User: The target is small ribosomal subunit protein bS18: MYKDIDSHQRDSRTDGHQDGFKKNPNFRFFKKKTCKFCDMDRVPDYKEFDFLKKFITEQGKILPRRITGTSAKHQRRLALEIKKARYMALLPFVKK
The starting binder is an antibody Fv: VH: EVQLVQSGAEVKKPGASVKVSCKASGYTSTPYNIHWVRQAPGQGLEWIGGIVPKFGLTKYRQKFQGRVTMTADTSTSTVYMELSSLRSEDTAVYYCARATPRGGGGGPGKAFDVWGQGTLVTVSS VL: DVQVTQSPSSLSASVGDRVTITCRSSQSISISNGNSSLSWYLHKPGKAPQLLIYEISNRFSGVPDRFSGSGSGTDFTLTISSLQPEDFATYYCMQRSGFPYTFGQGTKVEIK

Backbone model:
Amino acid sequence: MYKDIDSHQRDSRTDGHQDGFKKNPNFRFFKKKTCKFCDMDRVPDYKEFDFLKKFITEQGKILPRRITGTSAKHQRRLALEIKKARYMALLPFVKK
Amino acid sequence: EVQLVQSGAEVKKPGASVKVSCKASGYTSTPYNIHWVRQAPGQGLEWIGGIVPKFGLTKYRQKFQGRVTMTADTSTSTVYMELSSLRSEDTAVYYCARATPRGGGGGPGKAFDVWGQGTLVTVSS
Amino acid sequence: DVQVTQSPSSLSASVGDRVTITCRSSQSISISNGNSSLSWYLHKPGKAPQLLIYEISNRFSGVPDRFSGSGSGTDFTLTISSLQPEDFATYYCMQRSGFPYTFGQGTKVEIK
């Protein structure tokens, strides 16, 4: 059972995070906070860099799990695959 | 200061393979990639492909896909480019070049800032 | 693939002349996203290419002030404000907007 008794209160409480992520053009993609890799039976893969781009900000920062819903295991793999993509010049490094 | 030193000139027959080495000397803690660029007689520079030694990732220009293999031996700081099924039009000077994967930090990221001396490969019948 | 075309293919000039070489890409190049770049190289026979300009307009370490790069979108230039004897060489632009990386066909700068 996935139902969290206080999920509706948490949804109203997550409004405090929206201003911090208004630079994220894919916020609608993450409106339902479930792990996209789990739901799609996929693993993070640097060769699918267009998909991975949804998980970074315009400044190149990796979006946190609290925004994307990514599982802990997939988040670690995602960080590695984004690092590979950066080295291949397929995704940007973090801007300063 | 980083230097790239390449293996010596090679003469090959059509259909053979050649493996050119590129050894990085000098200390660096900065991540780097190695790219291969060639120049045939009377022609311009042509990018062949590149390797990310840290992850063993490669990308090749499509015309070389299936004929080129790039490998790295991190213990010796050496990158290799092997080109198989040689043809006379593969006669060229082959250069390795360093690129850092990002800009800023006092370095010319994404550009080729250090080059090997070149290796002449001659393919003749 | 993104193609880059240099103009002119060759030119003759005298020491002291101002030289301008253009590089036009088939697609827009924007360095603001961090993935794309345009660079300029000098190449003399028998020597390795040398980096002159990276990220459109930044001079590489040790490159004289007479070399400058500019441009945006699809149009880029390398300018040599006062040509010196050591500047007679072939010049290449190179783009990266993903793979493959592509060089222009080269511009040979010859002594008049």
């Amino acid at each position: 059972m996935y139902k969290d008794i206080d999920s509706h209160q948490r949804d109203s409480r997550t409004d405090g995070h929206q201003d911090g992520f208004k630079k994220n053009p894919n916020f609608r993609f993450f409106k339902k906070k479930t792990c996209k890799f789990c739901d799609m039976d996929r693993v993070p893969d640097y060769k699918e860099f267009d998909f991975l781009k949804k998980f970074i900000t315009e400044q190149g920062k990796i979006l946190p799990r609290r925004i994307t819903g990514t599982s802990a295991k997939h988040q670690r793999r995602l960080a590695l695959e984004i690092k590979k993509a950066r080295y291949m010049a397929l995704l940007p490094f973090v801007k300063k | 200061e980083v230097q790239l030193v390449q293996s010596g000139a090679e003469v090959k027959k059509p259909g053979a393979s050649v493996k050119v080495s590129c050894k990085a000397s000098g200390y660096t803690s900065t991540p780097y990639n190695i790219h291969w660029v060639r120049q045939a007689p009377g022609q311009g520079l042509e990018w062949i492909g590149g390797i990310v030694p840290k992850f063993g990732l490669t990308k090749y220009r499509q015309k070389f896909q299936g004929r080129v293999t790039m490998t790295a031996d991190t213990s010796t700081s050496t990158v290799y480019m092997e080109l198989s099924s040689l043809r006379s039009e593969d006669t060229a000077v082959y250069y390795c070049a360093r690129a850092t994967p990002r800009g800023g930090g006092g370095g010319p990221g994404k550009a080729f800032d250090v080059w090997g001396q070149g290796t002449l490969v001659t393919v003749s019948s | 693939d993104v193609q880059v075309t240099q103009s002119p293919s060759s030119l003759s000039a005298s020491v002291g002349d101002r030289v301008t070489i253009t590089c036009r890409s088939s697609q827009s190049i924007s360095i603001s996203n961090g993935n794309s770049s345009l660079s300029w190289y000098l190449h003399k026979p028998g020597k390795a290419p040398q980096l002159l300009i990276y990220e459109i307009s930044n001079r590489f370490s040790g490159v004289p002030d007479r070399f400058s790069g500019s441009g945006s979108g699809t149009d880029f230039t390398l300018t040599i404000s006062s040509l010196q004897p050591e500047d007679f060489a072939t010049y290449y632009c190179m783009q990266r907007s993903g793979f493959p990386y592509t060089f222009g066909q080269g511009t040979k700068v010859e002594i008049k």
Where do they meet?

Expert: All structures and binding outcomes here are computed, not measured. Binder residues carry H: or L: for heavy or light chain, target residues have no prefix, and numbering is sequential along each chain.

The heavy chain covers a target helix bearing K83, K84, Y87 and M88, and reaches loop residues Y46 and F93. The light chain meets M88 and the following loop at A89 and L90. This starting design is the current lead.

User: Would the H:P101G variant be preferred over it for engaging the target?

Expert: No, the lead is predicted to bind far better. H:P101 in CDR-H3 rests against Y87 and F93, while the variant has no reliable pose. Glycine probably sacrifices both the ring's packing surface and its restraint on the loop.

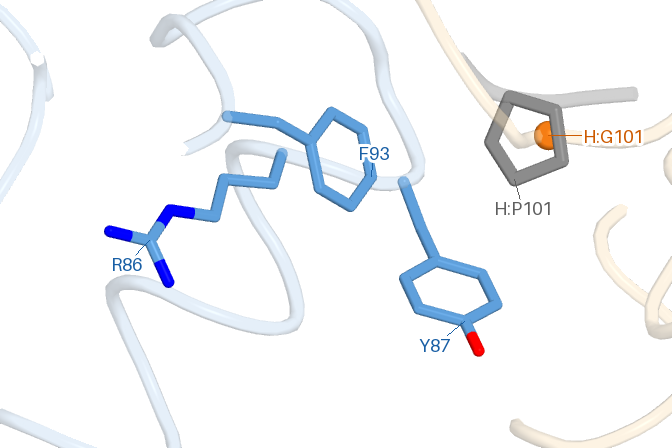
H:P101G is overlaid on the earlier pose, with the old residue gray, the new one orange and target residues R86, Y87 and F93 blue. Dashes in these pictures mark polar contacts in a single prediction; the text goes by what most predictions agree on, which may be fewer bonds.

User: Would the binder bind better or worse after L:N35D, L:R96D and L:F99M?

Expert: Far worse, by prediction. In the lead, L:N35 in CDR-L1 hydrogen-bonds to the L90 backbone, and in CDR-L3, L:R96 touches A89 and L:F99 covers M88 and L90. The variant's placement is uncertain. New carboxylates may suit this nonpolar stretch poorly, but no single mutation can be blamed.

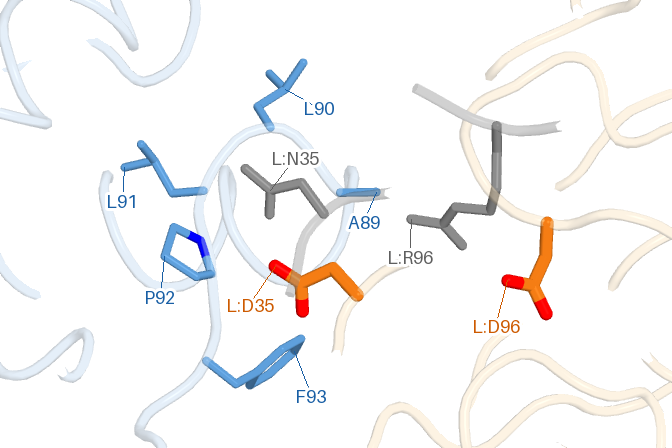
L:N35D and L:R96D appear beside target residues A89 through F93.

User: Does the variant with H:K54F, H:F55E and H:P101V outperform the current lead?

Expert: No, it is predicted to underperform. All three original residues contact Y87, and H:F55 in CDR-H2 also lies along K83 and K84. Disturbed packing around Y87 is plausible, though there is no dependable pose and the effects cannot be separated.

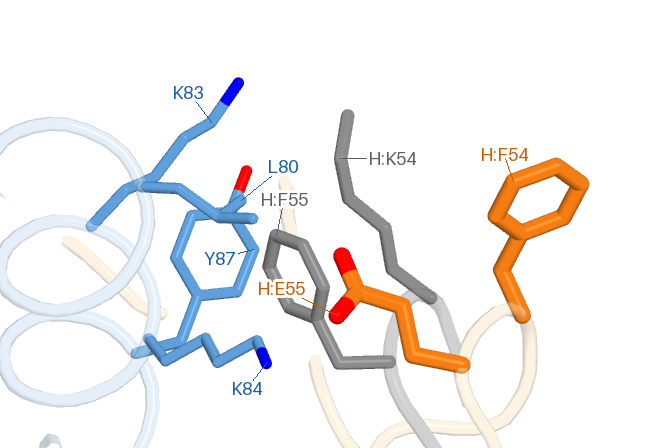
H:F55E and H:K54F are laid onto the earlier pose near target L80, K83, K84 and Y87.

User: How does H:L57D stack up against the current lead?

Expert: Far behind it in predicted binding. H:L57 in CDR-H2 nestles against Y46, K84 and M88, and the variant cannot be placed with confidence. Aspartate may be too short to keep that packing or to pair its charge with K84.

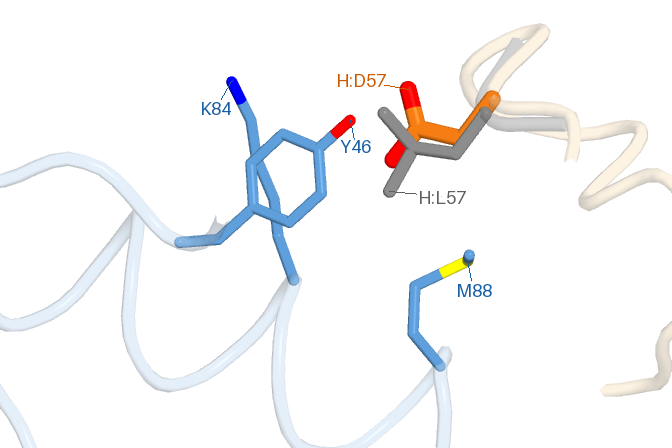
H:L57D is superimposed on the earlier pose with target Y46, K84 and M88.

User: Is H:R102P deleterious to binding?

Expert: Yes, it is predicted to be deleterious. H:R102 in CDR-H3 leans on F93, and the variant's contacts are unresolved. Proline removes the long side chain and restricts the backbone, either of which could disturb that contact.

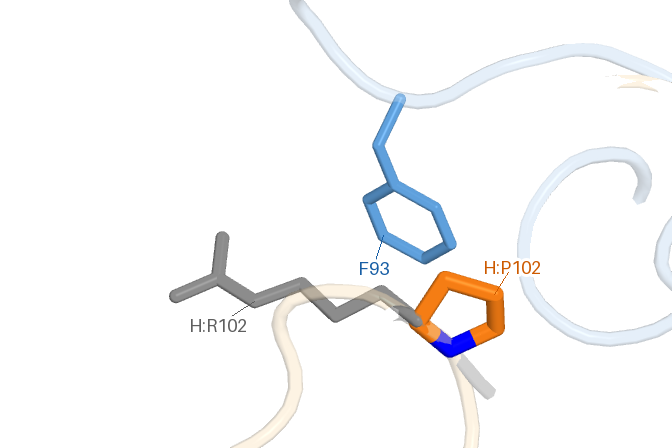
H:R102P is shown with target F93.

User: Which direction does affinity move with H:F55I?

Expert: Downward, as modelled. H:F55 spans K83, K84 and Y87, and no clear pose emerges with isoleucine. Hydrophobicity alone seems insufficient: a flat ring probably covers the lysine stems and the tyrosine better than a smaller, branched side chain.

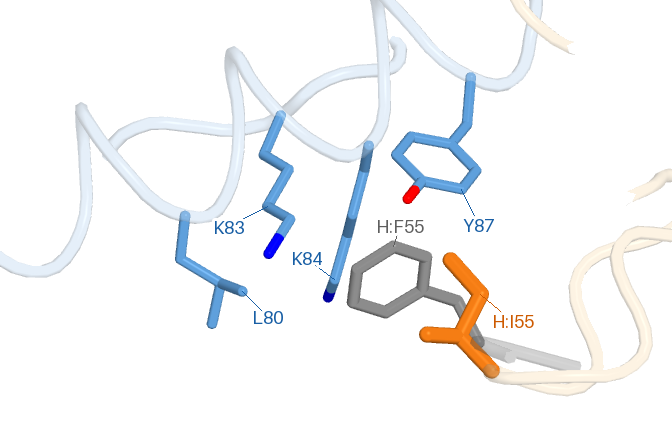
H:F55I is overlaid on the earlier pose beside target L80, K83, K84 and Y87.

User: Would H:K54P be preferred over the current lead?

Expert: No, the lead is expected to bind better. H:K54 touches Y87 but sits near the like-charged K83. Proline removes that charge, yet lost packing or a distorted CDR-H2 may outweigh the relief. The variant's pose is too uncertain to tell.

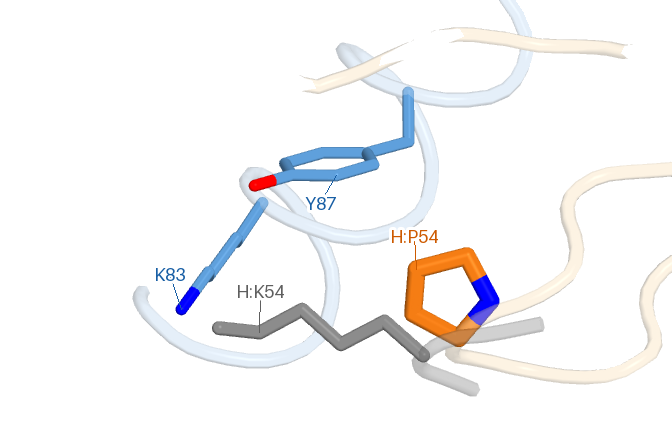
H:K54P appears with target K83 and Y87.

User: Would binding be better or worse after L:G34I?

Expert: Better, by prediction. L:G34 in CDR-L1 makes no lasting target contact, whereas isoleucine reaches L91 and P92. Adding nonpolar surface against this hydrophobic loop likely explains the gain. This variant becomes the current lead.

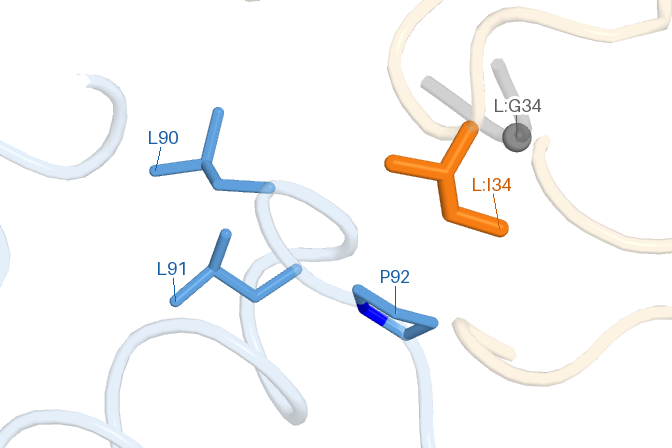
L:G34I is shown near target L90, L91 and P92, with the old binder laid onto the new pose.

User: Does H:T58Y outperform the current lead?

Expert: No, its computed binding is weaker. Threonine and tyrosine both merely graze M88 from this CDR-H2 position, so the contacts do not explain the decline.

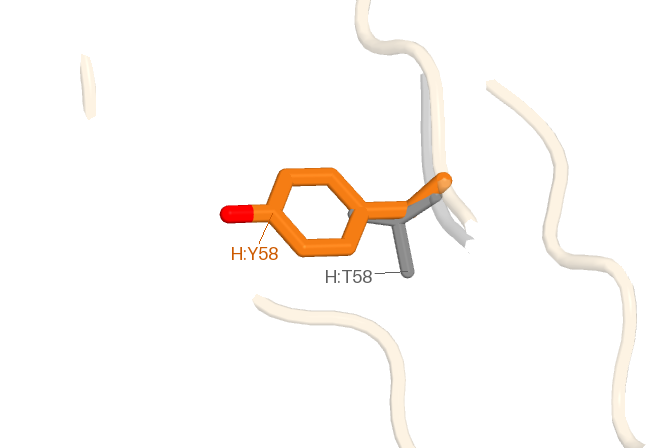
H:T58Y is shown with no target residue close enough to draw.

User: How does H:P101D stack up?

Expert: Far behind the lead in predicted binding. H:P101 now contacts Y87, A89 and F93, while aspartate yields no trustworthy pose. Together with the glycine result, this suggests that the spot suits a rigid, nonpolar residue.

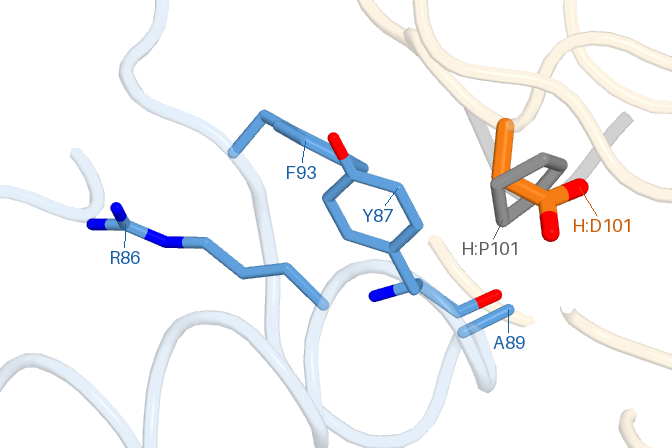
H:P101D appears with target R86, Y87, A89 and F93.

User: Is L:N35R deleterious to binding?

Expert: No, it is predicted to be advantageous. In the current lead, L:N35 simply rests on L90. Arginine keeps that contact, hydrogen-bonds to the L90 backbone, reaches F49 and forms a salt bridge with D50, while L:I34 gains contact with L90. The longer reach apparently outweighs having the positive K53 nearby. L:N35R is carried forward.

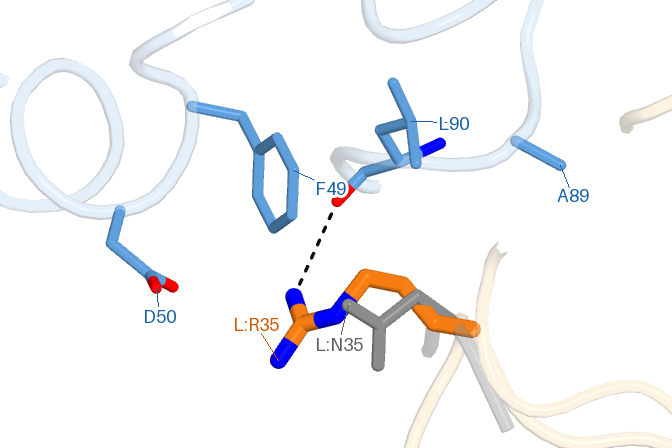
L:N35R is shown with target F49, D50, A89 and L90.

User: Which direction does affinity move with H:K110F?

Expert: Upward, as modelled. H:K110 in CDR-H3 touches A89, and phenylalanine extends this to Y87 and F93. An uncharged ring probably fits these aromatic neighbours better. Elsewhere, H:P31 loses contact with F93, H:P101 loses A89, and H:K54 is no longer close to K83. The mutation joins the current lead.

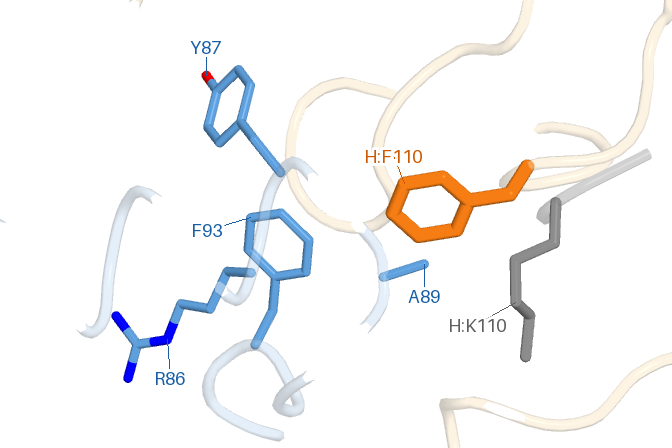
H:K110F appears among target R86, Y87, A89 and F93.

User: Would the variant with H:N33M, H:F110Y and L:F99Y be preferred over the current lead?

Expert: Yes, it is predicted to bind better. In CDR-H1, H:N33M trades a hydrogen bond to the Y87 backbone for packing against M88. H:F110Y keeps A89 and exchanges packing on Y87 and F93 for hydrogen bonds to the R86 and Y87 backbone. L:F99Y keeps M88, bonds to its backbone and adds contact with L90.

Meanwhile, H:P31 regains F93, H:K54 is near K83 again, H:P101 loses Y87 and L:R96 eases off A89. The new hydroxyls may satisfy exposed carbonyls at the helix end, but the credit belongs to the set. All three are carried forward.

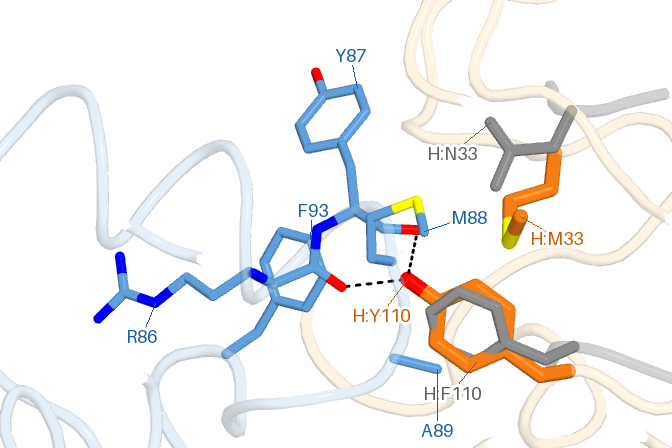
H:F110Y and H:N33M are shown with target R86, Y87, M88, A89 and F93.

User: Would binding be better or worse after L:R96N?

Expert: Neither, it is expected to be similar. L:R96 now only brushes A89, and asparagine makes no steady contact, so little seems to be at stake. In CDR-H1, H:Y32 takes over the Y87 and F93 contacts from H:P31. The lead keeps arginine.

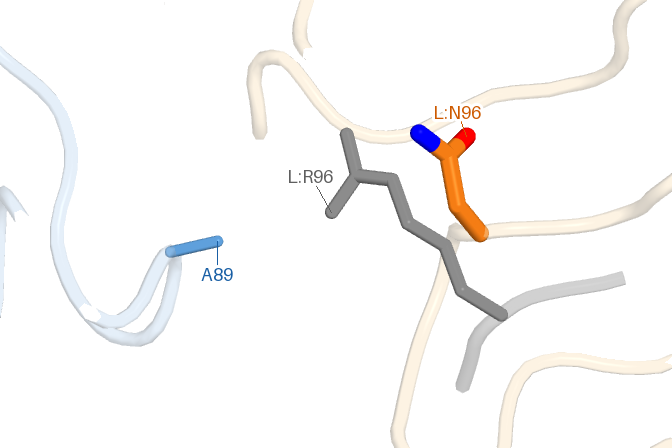
L:R96N appears with target A89.

User: Does the variant with H:V52W, H:T58Y and L:Y99V outperform the current lead?

Expert: No, it is predicted to underperform by a wide margin. H:V52 in CDR-H2 fits against Y87 and M88, where tryptophan may be too bulky, and valine lacks the hydroxyl that L:Y99 offers the M88 backbone. H:T58Y is unfavorable alone in an earlier lead. With no settled pose, each mutation's share remains unclear.

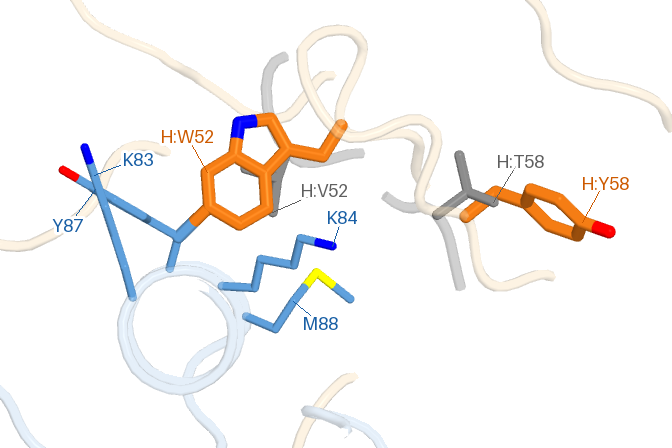
H:V52W and H:T58Y are shown with target K83, K84, Y87 and M88.

User: How does the combination of H:P31N, H:Y32F and L:Y99R stack up?

Expert: Far behind the lead, by prediction. H:P31N keeps Y87 and adds a hydrogen bond to it but gives up F93, and H:Y32F loses a glancing touch on Y87. L:Y99R loses hold of M88 and L90, while H:Y110 loses its bond to the Y87 backbone. A looser grip on the helix end is a plausible cause, though no mutation is isolated.

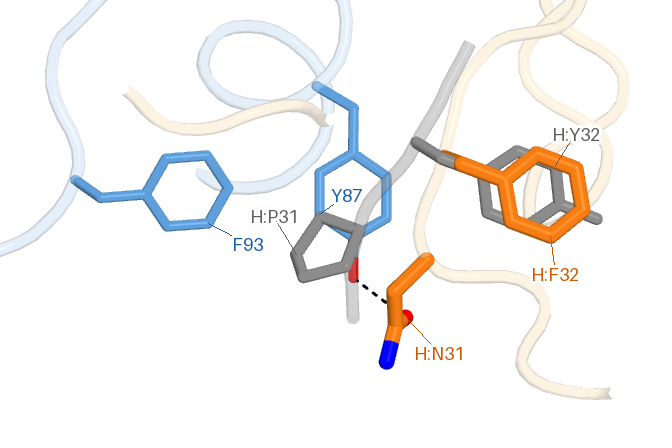
H:P31N and H:Y32F appear with target Y87 and F93.

User: Is L:Y99I deleterious to binding?

Expert: Yes, computed binding is weaker. Isoleucine still touches M88 but loses both the bond to its backbone and the L90 contact. This suggests that tyrosine's reach, its hydroxyl, or both matter here.

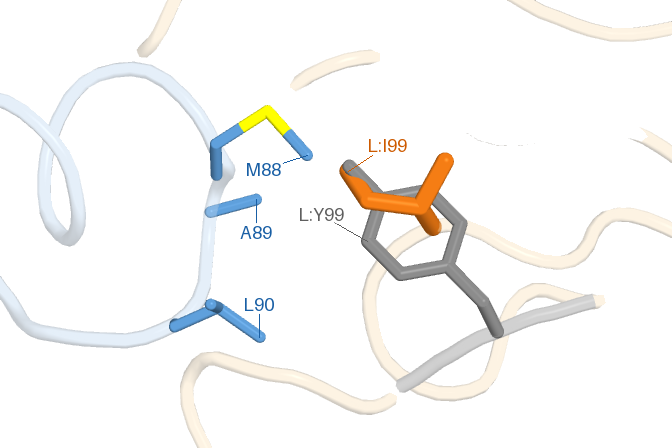
L:Y99I is shown beside target M88, A89 and L90.

User: Which direction does affinity move with H:L57E?

Expert: Nowhere much; predicted affinity stays put. Glutamate keeps leucine's packing against Y46 and K84, adding a hydrogen bond to the former and a salt bridge to the latter. It loses M88, however, and H:Y110 loses its Y87 backbone bond. These changes seem to cancel, with glutamate's extra carbon perhaps allowing contacts beyond aspartate's reach. The lead keeps leucine.

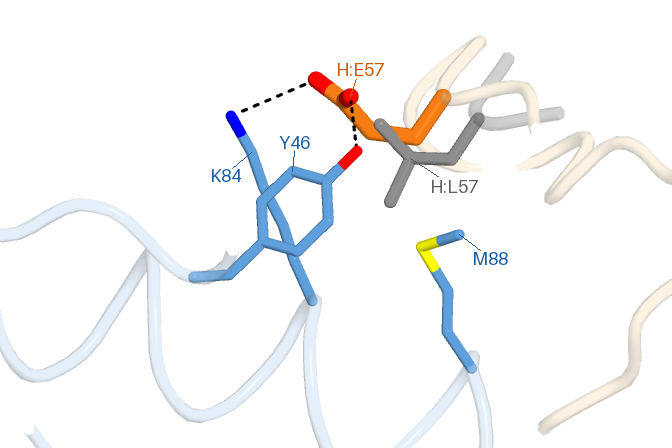
H:L57E appears with target Y46, K84 and M88.

User: Which design ranks best overall?

Expert: The one carrying H:N33M, H:K110Y (by way of phenylalanine), L:G34I, L:N35R and L:F99Y. It is predicted to bind far better than the start, with a confidently modelled interface.
Its sequence is: VH: EVQLVQSGAEVKKPGASVKVSCKASGYTSTPYMIHWVRQAPGQGLEWIGGIVPKFGLTKYRQKFQGRVTMTADTSTSTVYMELSSLRSEDTAVYYCARATPRGGGGGPGYAFDVWGQGTLVTVSS VL: DVQVTQSPSSLSASVGDRVTITCRSSQSISISNIRSSLSWYLHKPGKAPQLLIYEISNRFSGVPDRFSGSGSGTDFTLTISSLQPEDFATYYCMQRSGYPYTFGQGTKVEIK

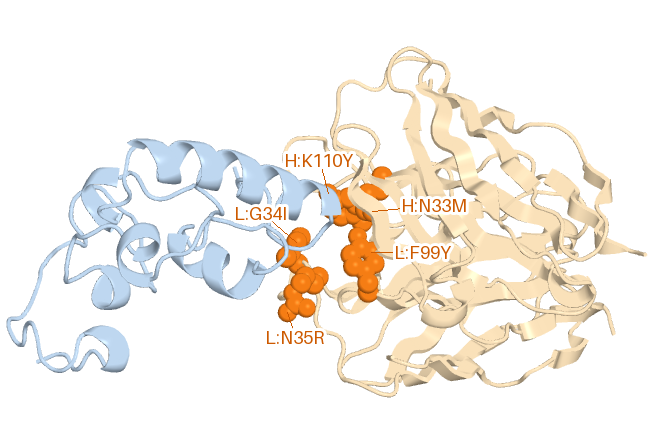
The whole final complex shows the target in pale blue, the binder in pale orange and side chains that differ from the start as orange spheres.

User: What does this target want from a binder?

Expert: The predictions favor close, largely nonpolar packing around Y87 and M88. That means an aromatic H:F55 along the helix, a compact H:V52, and a rigid H:P101 beside F93. H:L57 can give way to glutamate at little predicted cost. At the helix end, they favor H:Y110 and L:Y99 bonding to the target backbone, as a set with H:M33 against M88.

On the adjoining loop, they favor a hydrophobic L:I34 against L91 and P92, and a long L:R35 across L90 and over to F49. That arginine's salt bridge to D50 is absent from the final model, so its packing looks the more dependable feature.

The predictions argue against glycine or aspartate in place of H:P101, aspartate for H:L57, proline for H:K54 or H:R102, isoleucine for H:F55 or L:Y99, and tyrosine for H:T58. Polar groups appear most welcome where they reach a partner while preserving the surrounding packing.